Interviewer: The target is a putative glyoxalase/bleomycin resistance protein/dioxygenase from Actinomycetes: MSTITDIRTVGITTADQDKAIAFYRDTLGFDVRLDVDGPTRWIEVAPPGGGVSLALEAGDRPTGEISETGIRFTVPDAAAERDALSSGGVSVGELLRWPGVPPMFTFDDPDGNRFVIIEQAS

The starting design is a 79-residue minibinder: GKEEEKKIERKLKELEEAIDEFEEKVKKQGPKGLFKLMGHMLLKASENYILEAKGIKNKKAVKEIKKLKKRLEEIIKNN

Co-folded model of the target and the binder:
């Protein structure tokens, strides 16, 4: 049996780390857990109280290209979250409601990294 | 009972409508990751509906939900 306890960090690519920090901090309400200078800049953000962090790693992100991250966030109310994100200028997909399936939609960050929001009522 | 029969009939109709919508949106090449996740969750829901129909001994509903499940499996496989 493995001794792995958690997924610690998931990396995503951004063409502009300052702009990405502003998006995750100001639009999504995430904490900036690490922002450390050095030979390369290391940045980690996460929802308040959350365990897993996103590393915002500098790299090439062609304008207009969508990258499916495979990362899925949970929220207590998907419709309310979608409305809030849309009102804040975030590119959001259609809210889908199917029987036996939690409500879900996608959103894209400024670099075109695509995420799924899944409703999980608290 | 009569309440359980009406409930399973409603679920069958809703399942078919969801599968129609899934097929349509997958063909329009919407977000692939979202539809893979939702498609598999809908497949799980169909399995739960089969168990529910079996629990009230509704053999017709079991047969119909199994047909819908098979249709859903084909859509997932082909997209």
């Amino acid at each position: 049996m493995s001794t792995i306890t958690d997924i610690r960090t998931v990396g995503i690519t951004t063409a502009d780390q300052d702009k990405a920090i502003a998006f995750y901090r100001d639009t999504l309400g995430f904490d900036v857990r690490l922002d450390v200078d050095g030979p390369t800049r290391w940045i980690e953000v996460a929802p308040p109280g959350g365990g897993v962090s996103l590393a915002l790693e500098a790299g090439d992100r062609p304008t207009g290209e969508i990258s499916e991250t495979g990362i899925r966030f949970t929220v207590p109310d998907a419709a309310a979250e979608r409305d809030a994100l849309s009102s804040g200028g975030v590119s959001v997909g259609e809210l889908l409601r199917w029987p036996g399936v939690p409500p879900m939609f996608t959103f894209d960050d400024p670099d075109g990294n695509r995420f799924v929001i899944i409703e999980q009522a608290s | 009972g009569k309440e359980e029969e009406k409930k399973i009939e409603r679920k069958l109709k809703e399942l078919e409508e969801a599968i129609d919508e899934f097929e349509e949106k997958v063909k329009k090449q919407g977000p692939k990751g979202l539809f893979k996740l939702m498609g598999h969750m809908l497949l799980k829901a169909s399995e739960n509906y089969i168990l529910e129909a079996k629990g009230i001994k509704n053999k017709k509903a079991v047969k119909e939900i199994k047909k819908l499940k098979k249709r859903l499996e084909e859509i997932i496989k082909n997209n």

Where do they meet?

Designer: Two binder helices cover a largely hydrophobic target loop, including Leu96, Trp98, Pro99, Gly100 and Val101, and the neighboring strand residues Met104, Thr106, Val116 and Ile118. The target's Glu68, Arg72, Glu94 and Arg114 add charge. The structures are computed, so every effect on binding is a prediction rather than a measurement.

Interviewer: The first trial is L37Y, at a leucine touching the target's Arg72, Met104 and Ile118. What happens?

Designer: It ranks lower. Tyrosine keeps those partners, but binder Met41 loses target Pro102 and Met104. The bulky ring may disturb its neighbor's fit.

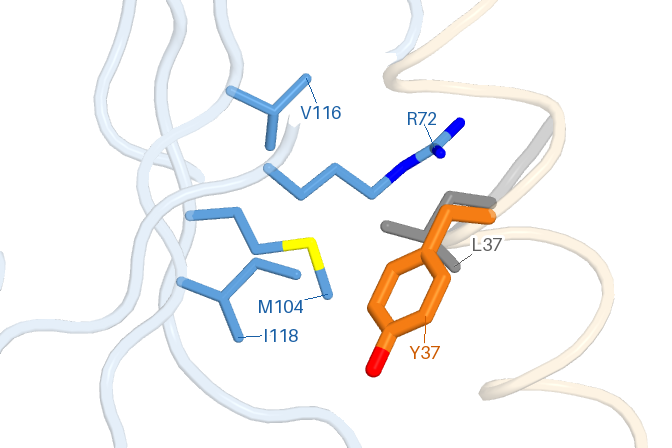
L37Y, with the old side chain gray, the new one orange, and target Arg72, Met104, Val116 and Ile118 blue. These views use one predicted model apiece and draw its polar contacts as dashes; the text goes by what most predictions agree on, which may be fewer bonds.

Interviewer: What about P31R, where a loop proline rests against target Thr106?

Designer: The ranking is about the same. Arginine finds no steady partner, and binder Lys32 loses its backbone hydrogen bond to target Glu68. Binder Phe35 gains target Trp98, perhaps compensating.

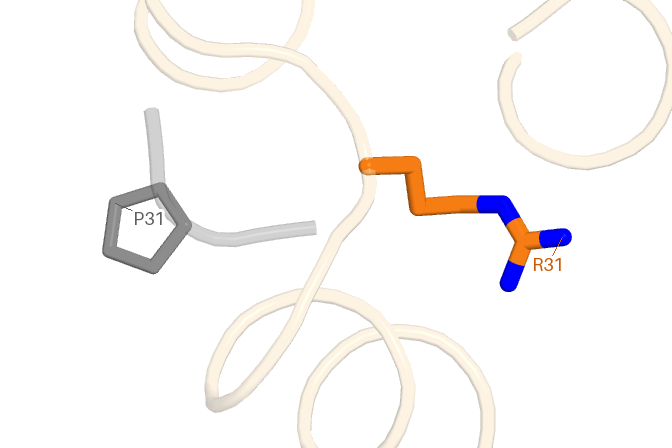
P31R, with the old binder laid onto the new pose and no target residue close enough to draw.

Interviewer: And E14K, at a glutamate lying against target Pro99?

Designer: That comes out roughly level. Lysine only grazes the proline, while binder Phe35 again reaches target Trp98. The sign of the charge here seems to matter little.

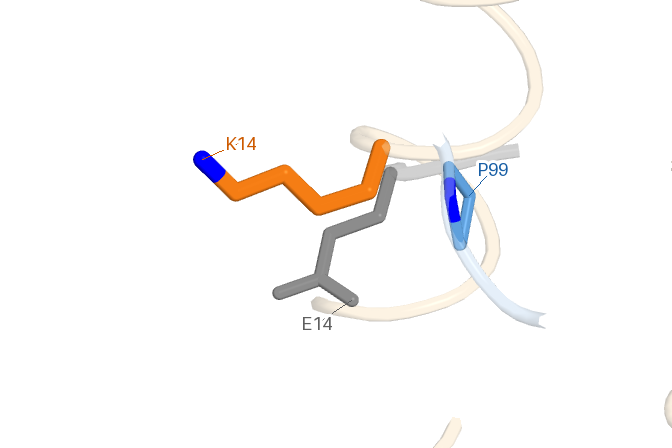
E14K beside target Pro99.

Interviewer: L42V shortens a leucine that meets the target's Trp98, Pro99 and Val101. How does it fare?

Designer: It ranks lower. Valine holds only the tryptophan, and other contacts go too, including the hydrogen bond to target Glu68. Leucine's reach probably helps seat the helix across this loop.

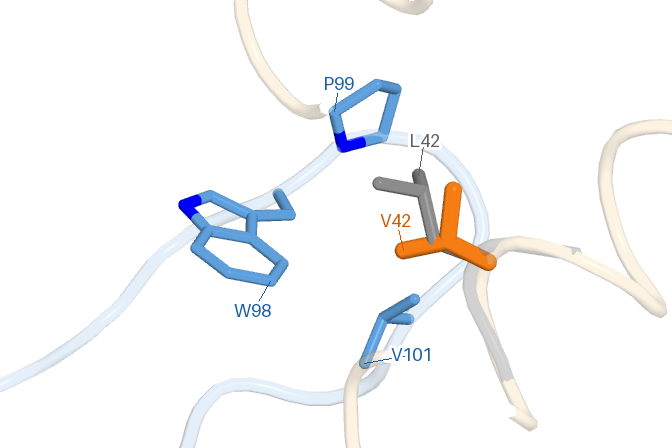
L42V with target Trp98, Pro99 and Val101.

Interviewer: E21F replaces a glutamate that touches and hydrogen-bonds to target Trp98, near the like charge of target Glu94. What follows?

Designer: A lower rank. Phenylalanine contacts target Leu96 and Trp98 but cannot form that hydrogen bond, and binder Ala18, Phe22 and Lys25 each lose a contact. The bond may be worth more than relief from charge repulsion.

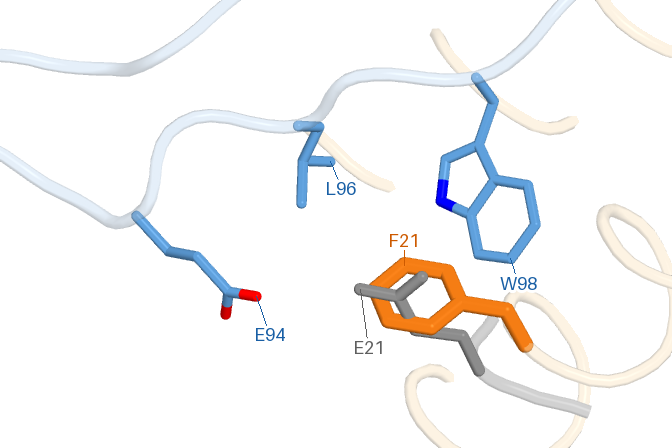
E21F with target Glu94, Leu96 and Trp98.

Interviewer: In K25L, the original lysine forms a salt bridge with target Glu94 and leans on target Leu96. How does leucine compare?

Designer: It ranks below the working design. The Leu96 contact survives, but the salt bridge is gone, which is the likely cost.

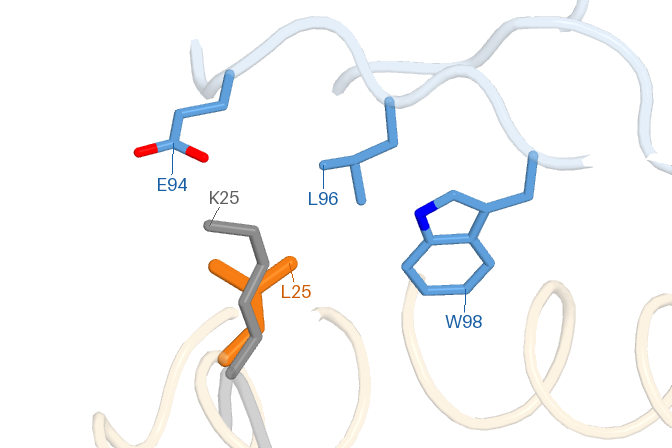
K25L near target Glu94, Leu96 and Trp98.

Interviewer: What does L15K do, at a leucine that only brushes target Pro99?

Designer: The design ranks far lower, and its placement on the target becomes uncertain. So faint a contact hardly explains that. Leucine may support the packing of the binder's own helices, where a charge would be costly.

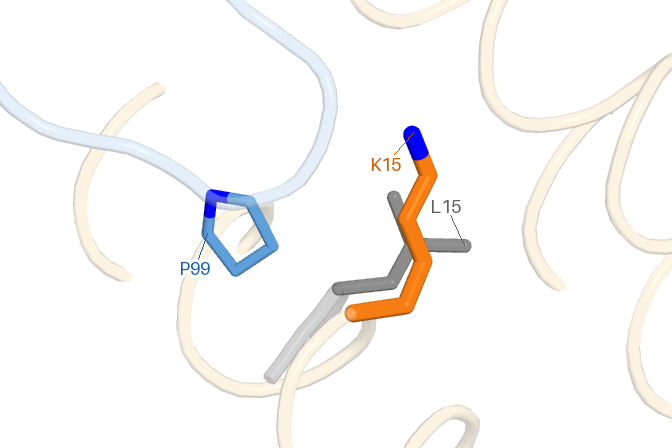
L15K with target Pro99.

Interviewer: M38V changes a methionine spanning the target's Leu96, Trp98, Val101 and Met104. Where does it land?

Designer: Lower in the ranking. Valine retains only Trp98 and Met104. A long, flexible side chain apparently fills this hydrophobic patch better than a short, branched one.

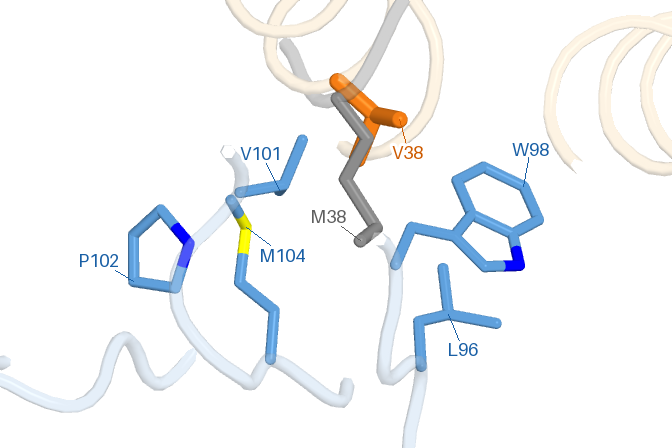
M38V among target Leu96, Trp98, Val101, Pro102 and Met104.

Interviewer: E21W returns to the glutamate that hydrogen-bonds to target Trp98. What is the result?

Designer: This substitution ranks lower. Like phenylalanine, tryptophan touches target Leu96 and Trp98 without the hydrogen bond, and the same binder neighbors lose contacts. Large rings here seem to unsettle the surrounding fit.

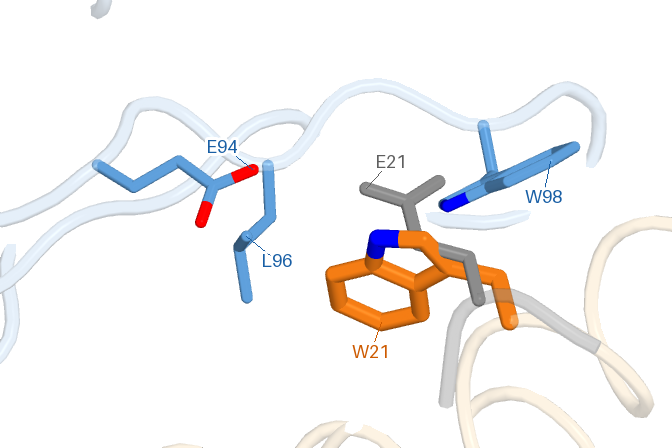
E21W with target Glu94, Leu96 and Trp98.

Interviewer: And K25I, at the lysine paired with target Glu94?

Designer: It ranks lower. Isoleucine reaches target Leu96 and Trp98, but like leucine it gives up the salt bridge. Extra hydrophobic contact does not appear to replace that charge pair.

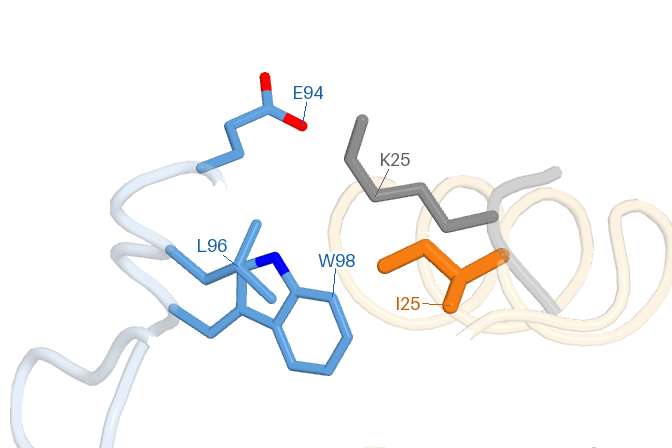
K25I near target Glu94, Leu96 and Trp98.

Interviewer: A45M lengthens an alanine sitting against target Gly100. What happens?

Designer: The rank falls sharply, and no reliable binding arrangement emerges. The helix probably passes too close to the target backbone to accommodate methionine.

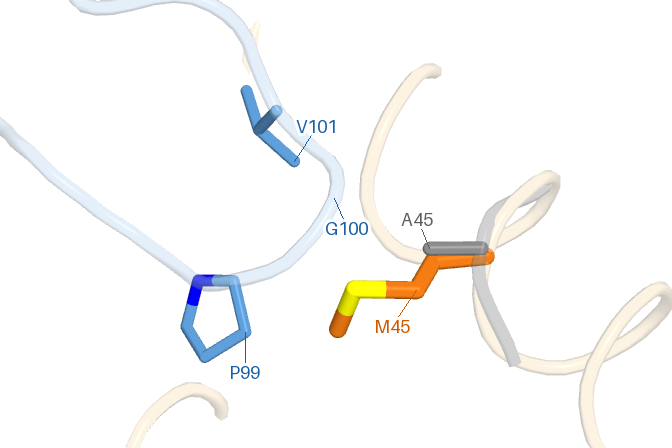
A45M with target Pro99, Gly100 and Val101.

Interviewer: How about L37M, back at the leucine against target Arg72, Met104 and Ile118?

Designer: The rank hardly moves. Methionine keeps those partners, with mixed gains and losses elsewhere, and may adapt more easily than tyrosine. The starting sequence is still the working design.

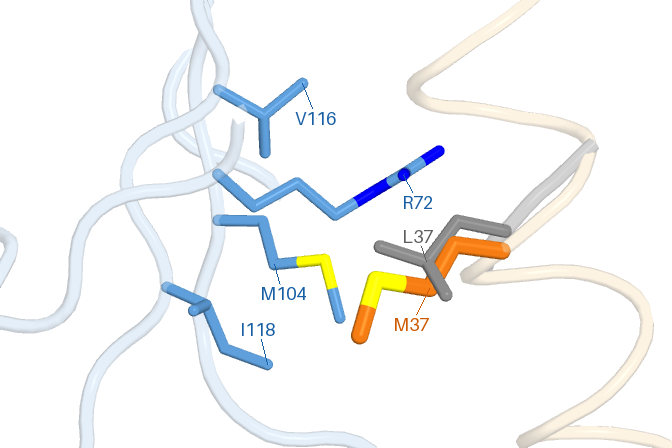
L37M with target Arg72, Met104, Val116 and Ile118.

Interviewer: S46F replaces a serine that has no lasting contact with the target. How does it do?

Designer: It ranks higher and becomes the working design. Phenylalanine has no steady target partner either. However, binder Leu15 now settles against target Pro99, and binder Tyr49 hydrogen-bonds to the backbone of target Gly100, while binder Glu21 loses its packing against target Trp98. The benefit looks indirect, perhaps through a change in how the helices sit together.

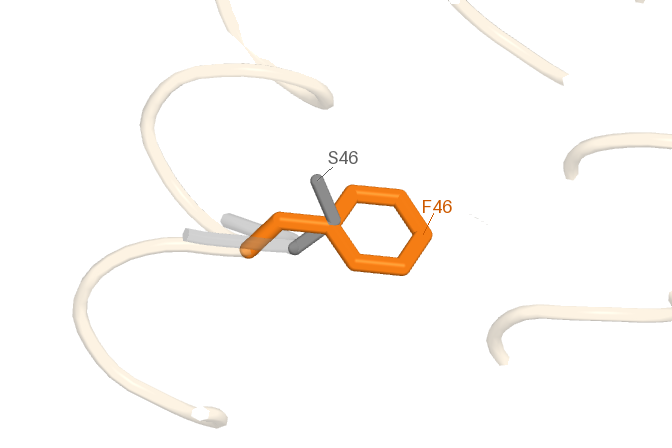
S46F, with no target residue close enough to draw.

Interviewer: On that background, P31E changes the proline touching target Thr106. What comes of it?

Designer: It ranks far higher and is carried forward. Glutamate itself only skims target Glu68, Thr106 and Arg114. Nearby, new backbone hydrogen bonds join binder Gly30 to target Arg114 and binder Gly33 to target Glu68. Binder Glu21 regains its packing, though binder Leu37 loses target Ile118. Removing proline may free the loop, but arginine brought no gain on the earlier background, so a negative charge near Arg114 may also matter.

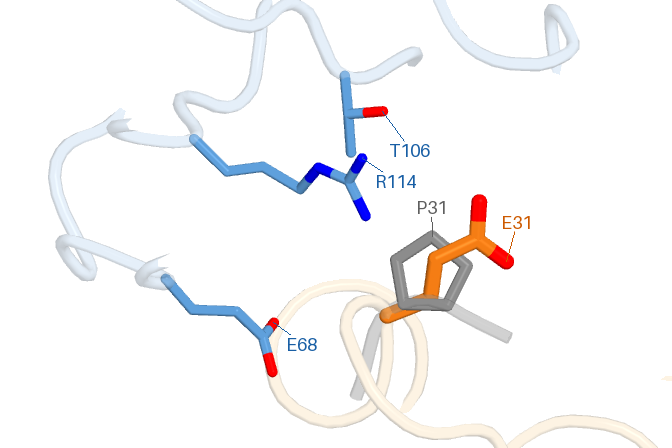
P31E with target Glu68, Thr106 and Arg114.

Interviewer: What about A45N, at the alanine against target Gly100?

Designer: It ranks about level and is not kept. Asparagine hydrogen-bonds to that glycine's backbone, while binder Tyr49 loses its own bond there and its contact with target Pro99. One interaction seems to be traded for another.

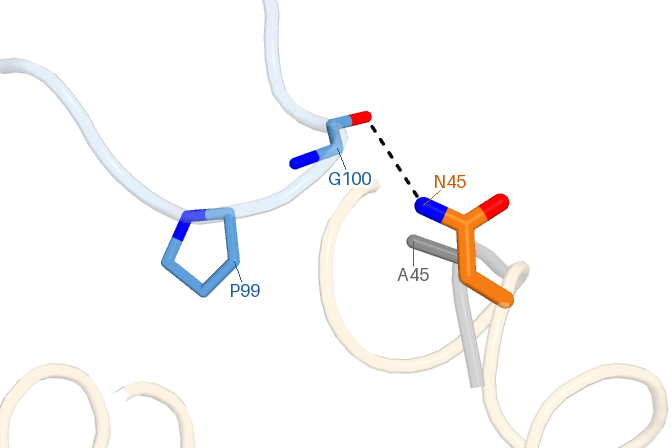
A45N beside target Pro99 and Gly100.

Interviewer: And E21I, at the glutamate still hydrogen-bonded to target Trp98?

Designer: That ranks far lower. Isoleucine touches the tryptophan but cannot make the bond. Every hydrophobic replacement tried here shares that loss, suggesting the polar interaction matters beyond any crowding by rings.

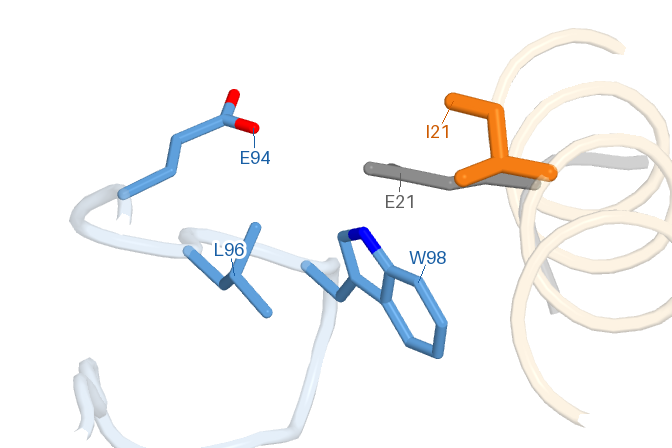
E21I with target Glu94, Leu96 and Trp98.

Interviewer: Which design is best overall?

Designer: S46F+P31E, which ranks far higher than the start and has a confidently predicted interface: GKEEEKKIERKLKELEEAIDEFEEKVKKQGEKGLFKLMGHMLLKAFENYILEAKGIKNKKAVKEIKKLKKRLEEIIKNN

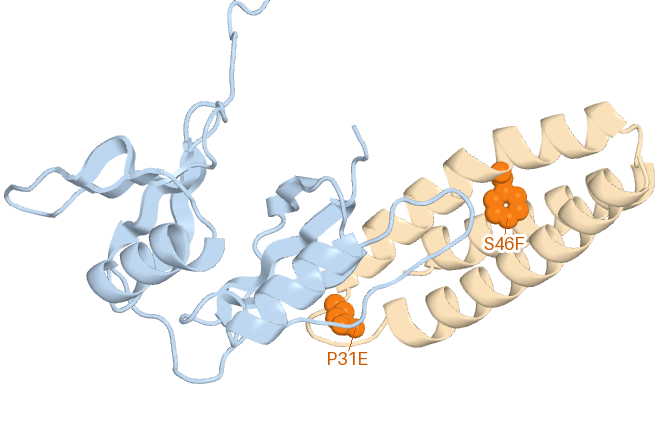
The final complex, with the target pale blue, the binder pale orange, and the S46F+P31E side chains as orange spheres.

Interviewer: What does this target want from a binder?

Designer: The predictions favor hydrophobic cover over the target's Leu96 to Met104 stretch, supplied by binder Leu15, Ala18, Phe22, Leu34, Phe35, Met38, Met41 and Leu42, with leucine or methionine at 37. Around it they favor specific polar partners: binder Glu21 for target Trp98, binder Lys25 for target Glu94, and binder Tyr49 for target Gly100. Binder Glu31 and Phe46 appear to help their neighbors engage, including through backbone hydrogen bonds to target Glu68 and Arg114.

On the binder, the predictions disfavor valine at 38 or 42, hydrophobic replacements at 21 or 25, lysine at 15 and tyrosine at 37. Position 45 accepts alanine or asparagine but not the longer methionine.